Mutations in a minibinder against an Apea-like HEPN domain protein

The target is an Apea-like HEPN domain-containing protein from Gammaproteobacteria.

Target sequence: MEKSNLDKYFYSVIEAVDILHQKKLMGQALTIIYSSIDACGLLNAPDTQEKATGQTFKAWVNKYMLADLPLEYNADDLWGARCAVLHTHTSASDLSNASKVRELQYISGPPEHPVVEAFISASKDIGNGKSIGVNIDLLVIDFLQAISKFSKEFSQRAEQSEVCRNRASKILLHFSM

Starting minibinder sequence: MSEEEKIDARRALYKGLFQFAFQIRRERGQENAERFFRAIADIAAGEPGDLERIVAMIRRDFGDMAGAEELIRIVENY

Modelled complex:
């Protein structure tokens, strides 16, 4: 597998999220973001892991989005949001974990704009702390930074691991078509 | 520097970097944009000399583009 092809895959994800975000297709941008975290979570998983799971998703979020700085949302919040956006069935244990997470309420706009600030503040009151307001423009930035970091580290790891190369090859088959 | 200020600074940096990368894609083509994306990934991974290299690349190859000076300022103050 060519290293440049793997780089092109990650750049295509970045480009897709940017295009969708710029065109204000926010549901579609979130779909790509959360689907990509599913895929990257499996790429990053221990060698014996065969399927993307809530745990592989959350491990990737913790390592690449949250490790350097705590953000207003956590890995459980994003997992719950992923389940809501993708409408996929999960195991009973995954649903049990999702019920312990805050529901994300999305807004787009400059963080300092009074409407955005009011939305974020009001979202904290919904559901007695069971909701959190998230500026999707910032979430996009956080994801783009994280996948850029992962692209560098995983490409280096794939040079040394056949499991990583095999996992990447399955993703690249879809991309090359 | 507070955690909130660190978060804001990181978000401002990557917002600027990705906006400029996409501008490069539109104005100078995919090959140039991919070079710039690789430089962003170095910064995200914490590679030594990464900030200096991206500033040098902007000045050398993209310094005539709108927003180049503003991005250099953001990177140099990070």
């Amino acid at each position: 597998m060519e290293k440049s092809n793997l780089d092109k895959y990650f750049y295509s994800v970045i480009e897709a999220v940017d295009i969708l975000h710029q065109k204000k297709l926010m549901g579609q941008a979130l779909t790509i973001i959360y689907s990509s975290i599913d895929a990257c979570g499996l790429l990053n998983a221990p060698d014996t892991q065969e399927k993307a799971t809530g745990q592989t998703f959350k491990a990737w979020v913790n390592k690449y989005m949250l490790a350097d700085l705590p953000l207003e949302y956590n890995a459980d919040d994003l997992w719950g949001a992923r389940c809501a956006v993708l409408h996929t069935h999960t195991s009973a244990s995954d649903l049990s974990n999702a019920s312990k997470v805050r529901e994300l309420q999305y807004i787009s706009g400059p963080p300092e704009h009074p409407v955005v600030e009011a939305f974020i503040s009001a979202s904290k009151d919904i559901g007695n702390g069971k909701s959190i307001g998230v500026n999707i423009d910032l979430l996009v930035i956080d994801f783009l930074q994280a996948i850029s970091k992962f692209s560098k580290e995983f490409s280096q790891r794939a040079e040394q691991s056949e499991v990583c190369r095999n996992r990447a090859s399955k993703i690249l088959l879809h991309f090359s078509m | 520097m507070s955690e909130e200020e660190k978060i804001d600074a990181r978000r401002a940096l990557y917002k600027g970097l990705f906006q400029f990368a996409f501008q490069i894609r539109r104005e100078r083509g995919q090959e140039n944009a991919e070079r710039f994306f690789r430089a962003i990934a170095d910064i995200a991974a914490g590679e030594p000399g990464d900030l200096e290299r991206i500033v040098a690349m902007i000045r050398r190859d993209f310094g005539d583009m709108a927003g180049a000076e503003e991005l250099i300022r953001i990177v140099e103050n990070y």

Every structure and binding outcome described here comes from computational prediction, and none has been measured.

The first step is Ala41His, in the binder's second helix. Predicted binding goes down sharply. Ala41 rests against target Ser148, and with histidine there the binder cannot be placed reliably. A ring probably does not fit where a methyl group did. The starting sequence remains the working design.

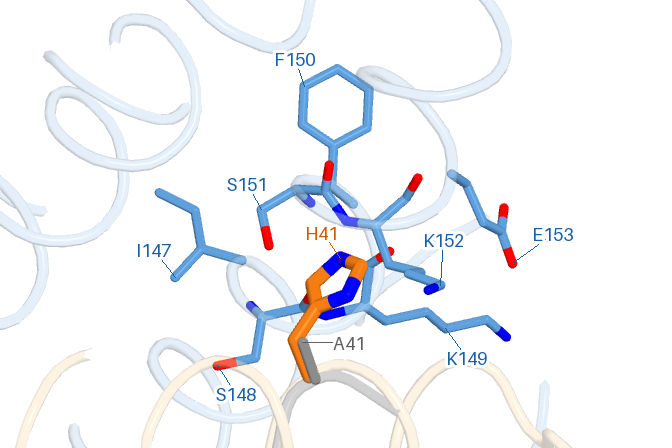
Ala41His laid onto the earlier pose near target Ser148 and Lys152, with the old side chain gray, the new one orange and target residues blue. Only one of the repeated predictions is pictured each time, with dashes for its possible hydrogen bonds; the discussion ignores those that don't recur across predictions.

Step two, Ile7Lys in the first helix, is flagged as making little difference to predicted affinity. Lysine keeps isoleucine's contacts with target loop residues Leu69 and Leu71 and adds a salt bridge to target Glu72. Its hydrocarbon stem seems an adequate substitute, but the charge pair brings no evident benefit, and Ile7 stays.

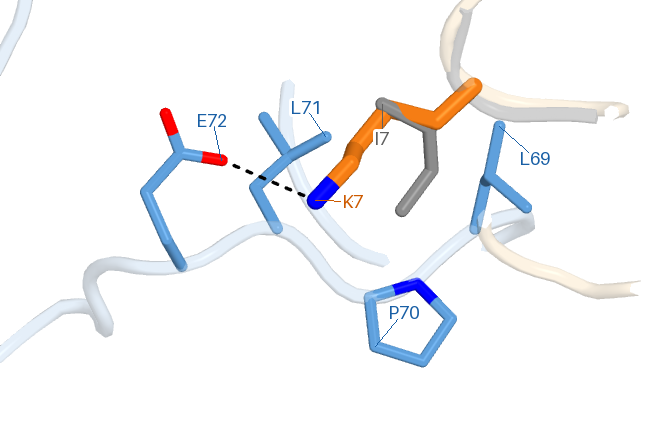
Ile7Lys beside target Leu69, Pro70, Leu71 and Glu72.

In step three, the Phe18Met/Ala44Gln form is predicted to perform worse than the working design. Binder Phe18 lies against target Ile14 and Leu144, and binder Ala44 against target Ser148 and Lys149. The variant docks differently, with Met18 on target Ala118, Phe119 and Ala122 and Gln44 lacking a consistent partner. Either the lost ring or the added bulk could be responsible, and neither mutation is kept.

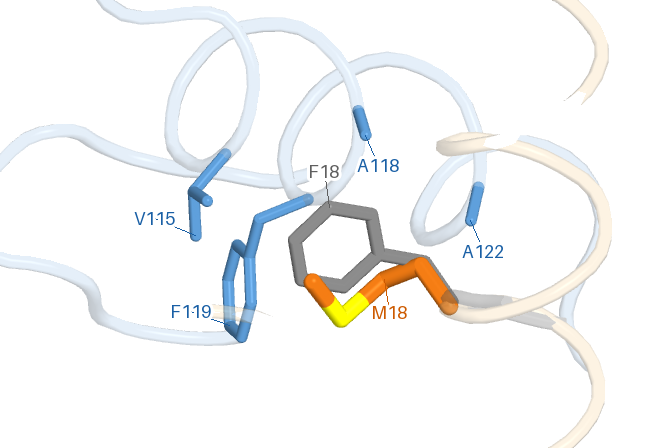
Phe18Met near target Ala118, Phe119 and Ala122, with the earlier binder laid onto the variant's pose.

With Arg10Glu/Arg25His in step four, computed binding falls a long way. Binder position 10 trades packing against target Leu69 for contact and a hydrogen bond with target Gln145. Binder position 25 trades salt bridges to target Glu15 and Asp18 for hydrogen bonds to target Tyr11 and Glu15. Binder Ala33 also reaches target Tyr11, and binder Arg38 pairs with target Asp7. Losing two positive charges near an acidic surface may outweigh these additions, and both arginines stay.

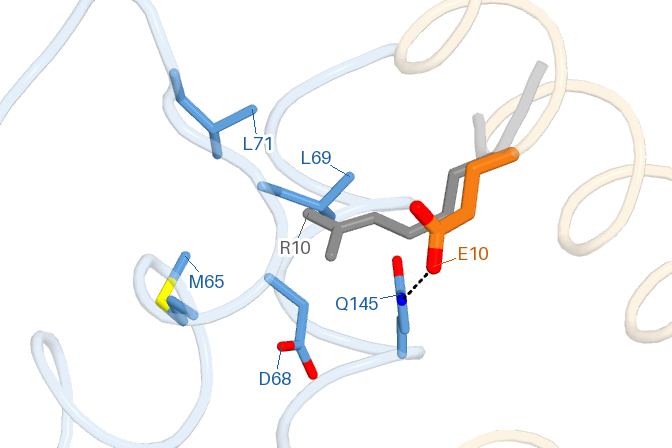
Arg10Glu among target Met65, Asp68, Leu69 and Gln145.

Step five, Arg10Ser/Glu47His, is flagged for a large predicted affinity loss. Binder Arg10 normally leans on target Leu69, and Glu47, in a binder loop, on target Lys152. The variant sits differently, with Ser10 just grazing target Pro114 and His47 making no lasting contact. This step cannot divide the blame, and the pair is dropped.

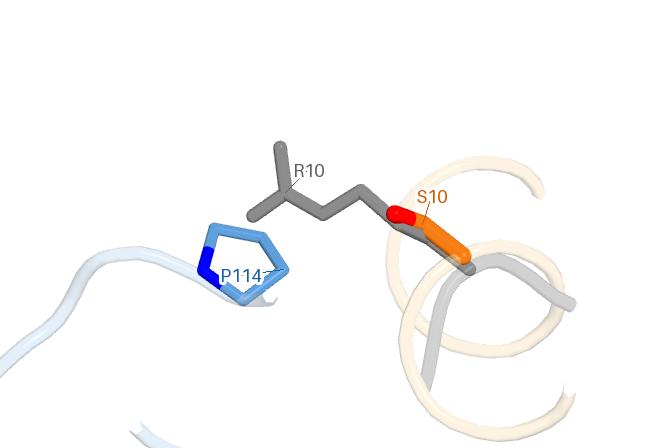
Arg10Ser near target Pro114, with the earlier binder laid onto the variant's pose.

In step six, the Phe18Gly/Arg25Val form is expected to perform far worse than the working design. No dependable arrangement of the complex emerges. Glycine removes the ring that covers target Ile14 and Leu144, while valine cannot form salt bridges to target Glu15 and Asp18. Both are also poorer helix formers, so several causes are plausible. Neither is carried forward.

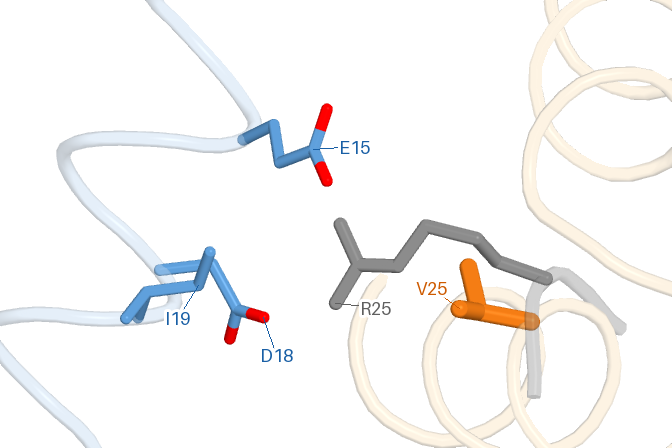
Arg25Val laid onto the earlier pose beside target Glu15, Asp18 and Ile19.

Step seven makes Arg10Leu alone, and modelled binding drops steeply. Leucine might seem a natural partner for target Leu69, which Arg10 touches, yet the binder shifts to another pose with Leu10 against target Pro114. The single mutation suggests that hydrophobic character is not enough here, and that arginine's reach or charged tip matters. Arg10 stays.

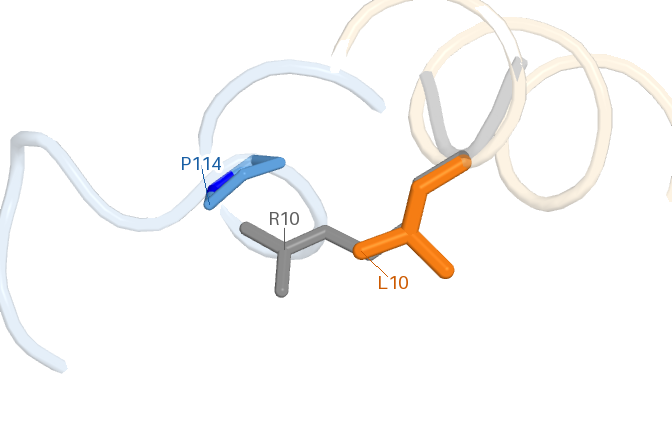
Arg10Leu near target Pro114, with the earlier binder laid onto the variant's pose.

Step eight, Glu3Asp near the start of the first helix, is flagged for a predicted affinity gain. Aspartate keeps both the charge and the contact with target Pro70, but is one methylene shorter. Binder Ile7 now also touches that proline, and binder Arg10 gains a hydrogen bond to the backbone of target Met65. The shorter side chain may let the helix settle more snugly against the target loop. This variant becomes the working design.

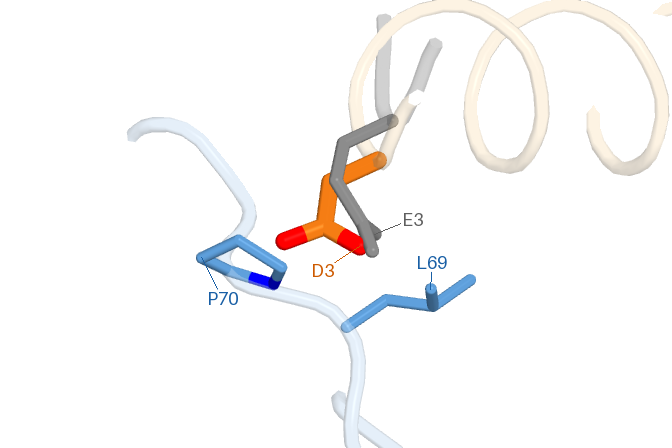
Glu3Asp beside target Leu69 and Pro70.

In step nine, the Glu4Ile/Arg38Thr form is predicted to perform better than the working design. Binder position 4, in the first helix, has no regular target partner before or after, and position 38, in the second, gives up a hydrogen bond to target Tyr11. Meanwhile binder Arg10 gains a salt bridge to target Asp142. The mutated residues' own contacts do not explain the benefit, which may be indirect and cannot be assigned to either alone. Both join Glu3Asp in the working design.

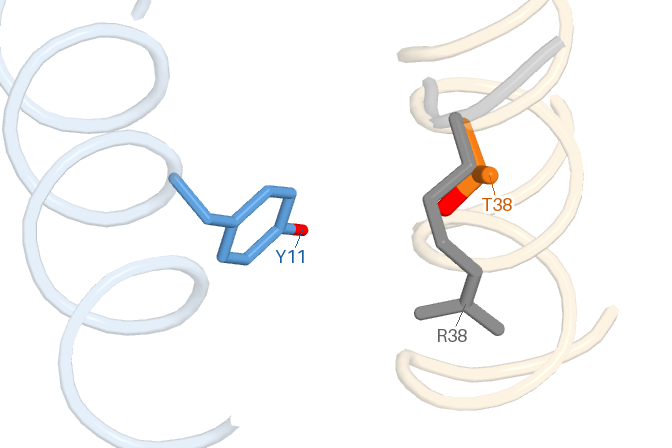
Arg38Thr beside target Tyr11.

With Ile7Arg/Arg26Lys in step ten, predicted binding stays about where it is. Binder Arg7 preserves the packing against target Leu69, Pro70 and Leu71, adding a hydrogen bond to that proline's backbone and a salt bridge to target Glu72. Binder position 26 holds no stable contact in either form. As with lysine at position 7, extra polar contacts yield no clear gain, perhaps because they replace interactions with water. The working design is unchanged.

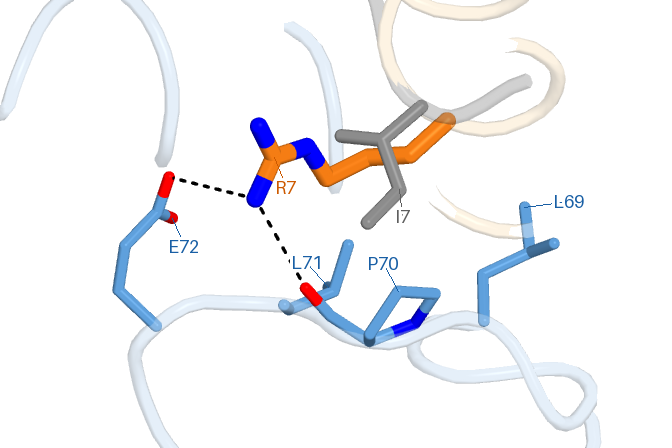
Ile7Arg beside target Leu69, Pro70, Leu71 and Glu72.

Step eleven, Ala44Glu in the second helix, is flagged for a heavy loss of computed affinity. The alanine fits against target Ser148 and Lys149, whereas the glutamate variant has no trustworthy docking position. A nearby lysine might look inviting for an acid, but the helices probably lie too close to admit a long, charged side chain. Ala44 stays.

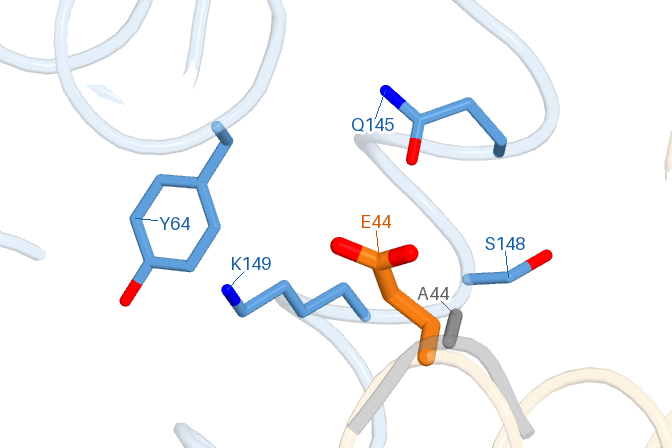
Ala44Glu laid onto the earlier pose among target Tyr64, Gln145, Ser148 and Lys149.

In step twelve, the Lys6Arg/Tyr14His form is modelled as roughly on a par with the working design. Along the binder's first helix, position 6 still touches target Leu69 and position 14 still touches target Gln145. Exchanging one long basic residue for another, and one ring for another, apparently preserves what these contacts need. Neither mutation is adopted.

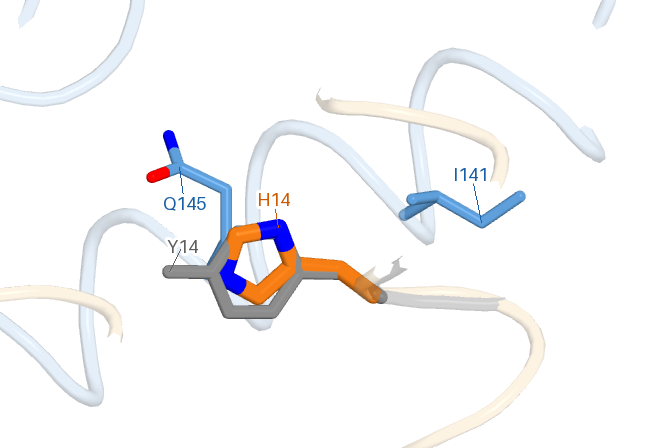
Tyr14His beside target Ile141 and Gln145.

Step thirteen brings Glu34Val, in the second helix, and predicted binding goes down. Both side chains lie against target Tyr11, but far along the interface binder Arg10 loses its salt bridge to target Asp142. The lost charge or valine's branched shape may subtly alter how the binder sits, though the local contact does not show how. Glu34 is retained.

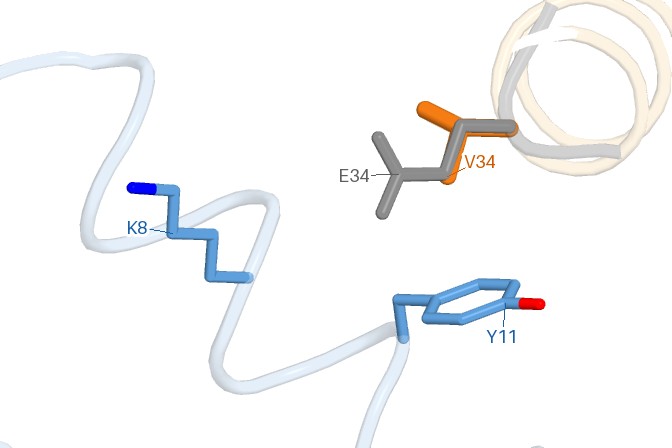
Glu34Val beside target Lys8 and Tyr11.

Step fourteen, Phe18Ile/Ile40Arg, is flagged for a large drop in expected affinity. Binder Phe18 spans target Ile14, Leu144 and Gln145, while Ile18 reaches target Ile141 and Leu144. Binder Ile40 only brushes target Ser148, and Arg40 adds equally faint contacts with target Ile14 and Asp18. Elsewhere, binder Phe22 leaves target Ile14 and Leu144 for Gln22, and binder Arg10 loses target Leu69. The hydrophobic center appears disturbed, although either mutation could be the cause. Both are discarded.

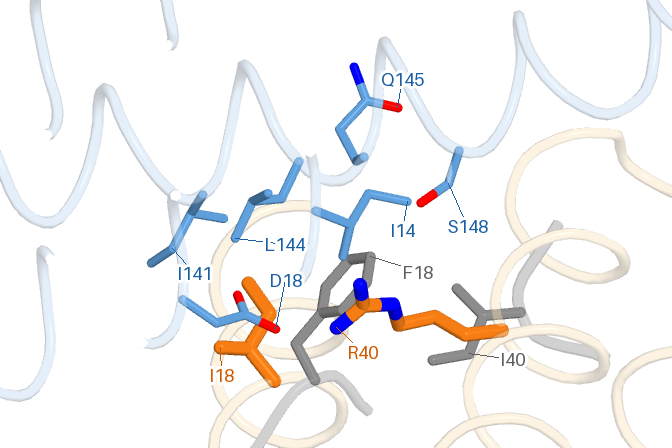
Phe18Ile/Ile40Arg among target Ile14, Asp18, Ile141, Leu144 and Ser148.

In step fifteen, the Ile7Phe form is predicted to perform far worse than the working design. Phenylalanine keeps the contacts with target Leu69 and Leu71 but loses the one with Pro70, a modest change for so large an effect. Since flexible lysine and arginine are tolerated here, the trouble may be the broad, rigid ring. Ile7 stays.

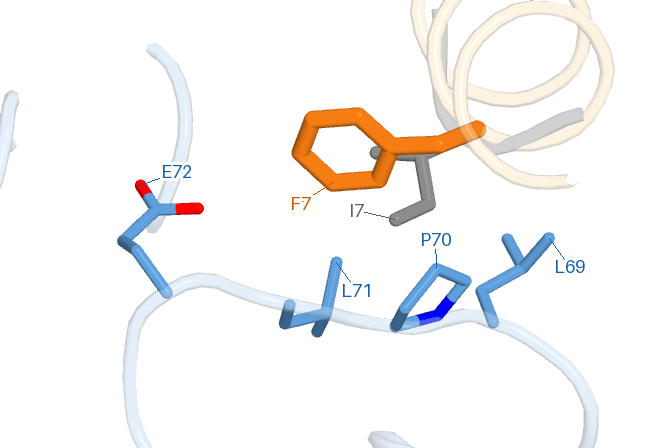
Ile7Phe beside target Leu69, Pro70, Leu71 and Glu72.

With Gln30Ala/Ala41Ile in step sixteen, both in the second helix, computed binding goes down greatly. Binder Gln30 only skims target Glu15, while binder Ala41 sits against target Ser148. The variant docks another way, with neither new residue holding on to the target. Crowding at position 41 would agree with Ala41His, but a contribution from Gln30Ala cannot be excluded. The pair is set aside.

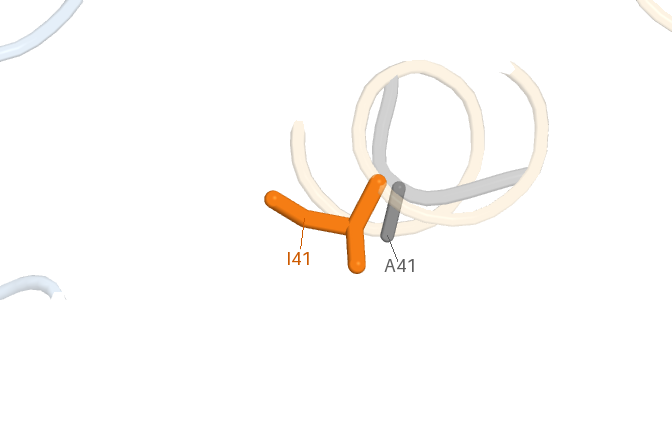
Ala41Ile with the earlier binder laid onto the variant's pose and no target residue near enough to draw.

Step seventeen, Arg11Glu in the first helix, is flagged for a severe predicted affinity loss. Binder Arg11 forms salt bridges with target Glu72 and Asp142 and lies along target Leu138 and Ile141. With glutamate, no convincing bound pose appears. Reversing the charge would turn attraction to those acids into repulsion, a likely contributor. Arg11 stays.

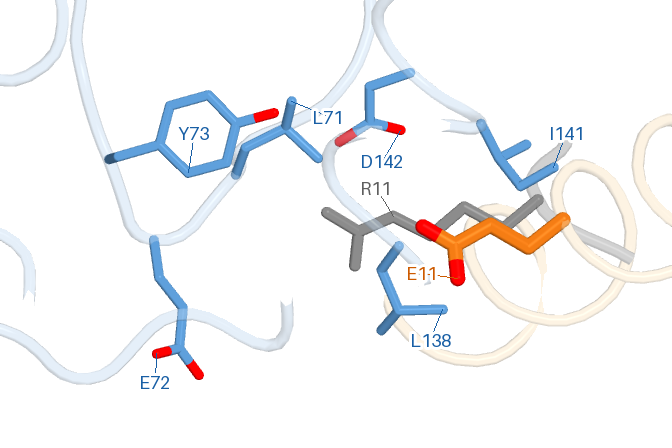
Arg11Glu among target Glu72, Leu138, Ile141 and Asp142.

In step eighteen, the Arg11Lys/Ala45Val form is expected to perform far worse than the working design. The binder's placement again becomes uncertain. Lysine keeps the charge but lacks arginine's forked tip, which may be needed to span target Glu72 and Asp142. Valine, for its part, adds bulk where binder Ala45 meets target Lys152. The two effects cannot be separated, and neither mutation is kept.

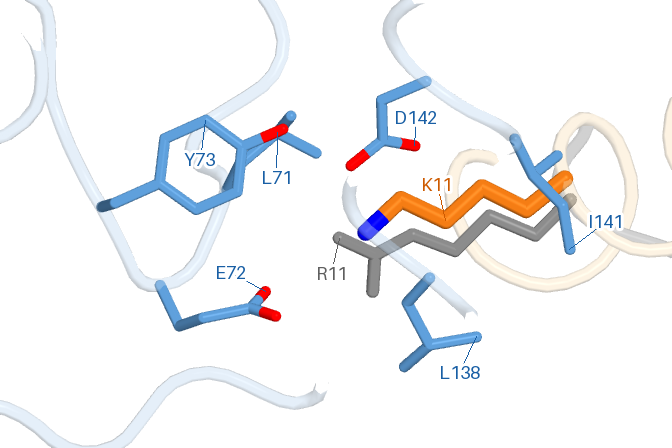
Arg11Lys laid onto the earlier pose among target Glu72, Leu138, Ile141 and Asp142.

The best design of the series carries Glu3Asp/Glu4Ile/Arg38Thr. It is predicted to bind far better than the start, and its interface is modelled with confidence.

Final sequence: MSDIEKIDARRALYKGLFQFAFQIRRERGQENAERFFTAIADIAAGEPGDLERIVAMIRRDFGDMAGAEELIRIVENY

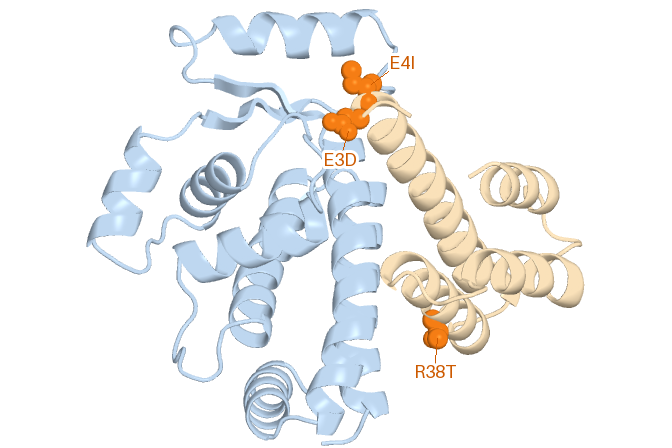
The whole final complex, with the target pale blue, the binder pale orange and the Glu3Asp/Glu4Ile/Arg38Thr side chains as orange spheres.

Against this target, the predictions favor an aromatic center flanked by arginines. Binder Phe18 and Phe22 cover target Ile14 and Leu144, and binder Phe37 meets target Tyr11 and Ile14. Binder Arg11 bridges target Glu72 and Asp142, while binder Arg10 engages target Asp142, Leu69 and the Met65 backbone, and single mutations support the importance of both. Binder Arg25 pairs with target Glu15, though it and Phe18 are changed only in combinations.

The predictions also favor small residues where the second helix meets target Ser148, Lys149 and Lys152: alanine at binder positions 41 and 44 and, less certainly, 45. Beside the target loop from Leu69 to Leu71, they prefer aspartate to glutamate at binder position 3 and accept isoleucine, lysine or arginine at 7. They prefer glutamate to valine at binder position 34, favor Ile4 with Thr38 as a pair, and tolerate the conservative exchanges at 6 and 14. They argue against bulk at 41 or 44, phenylalanine at 7, and giving up Arg10, Arg11 or, probably, the ring of Phe18.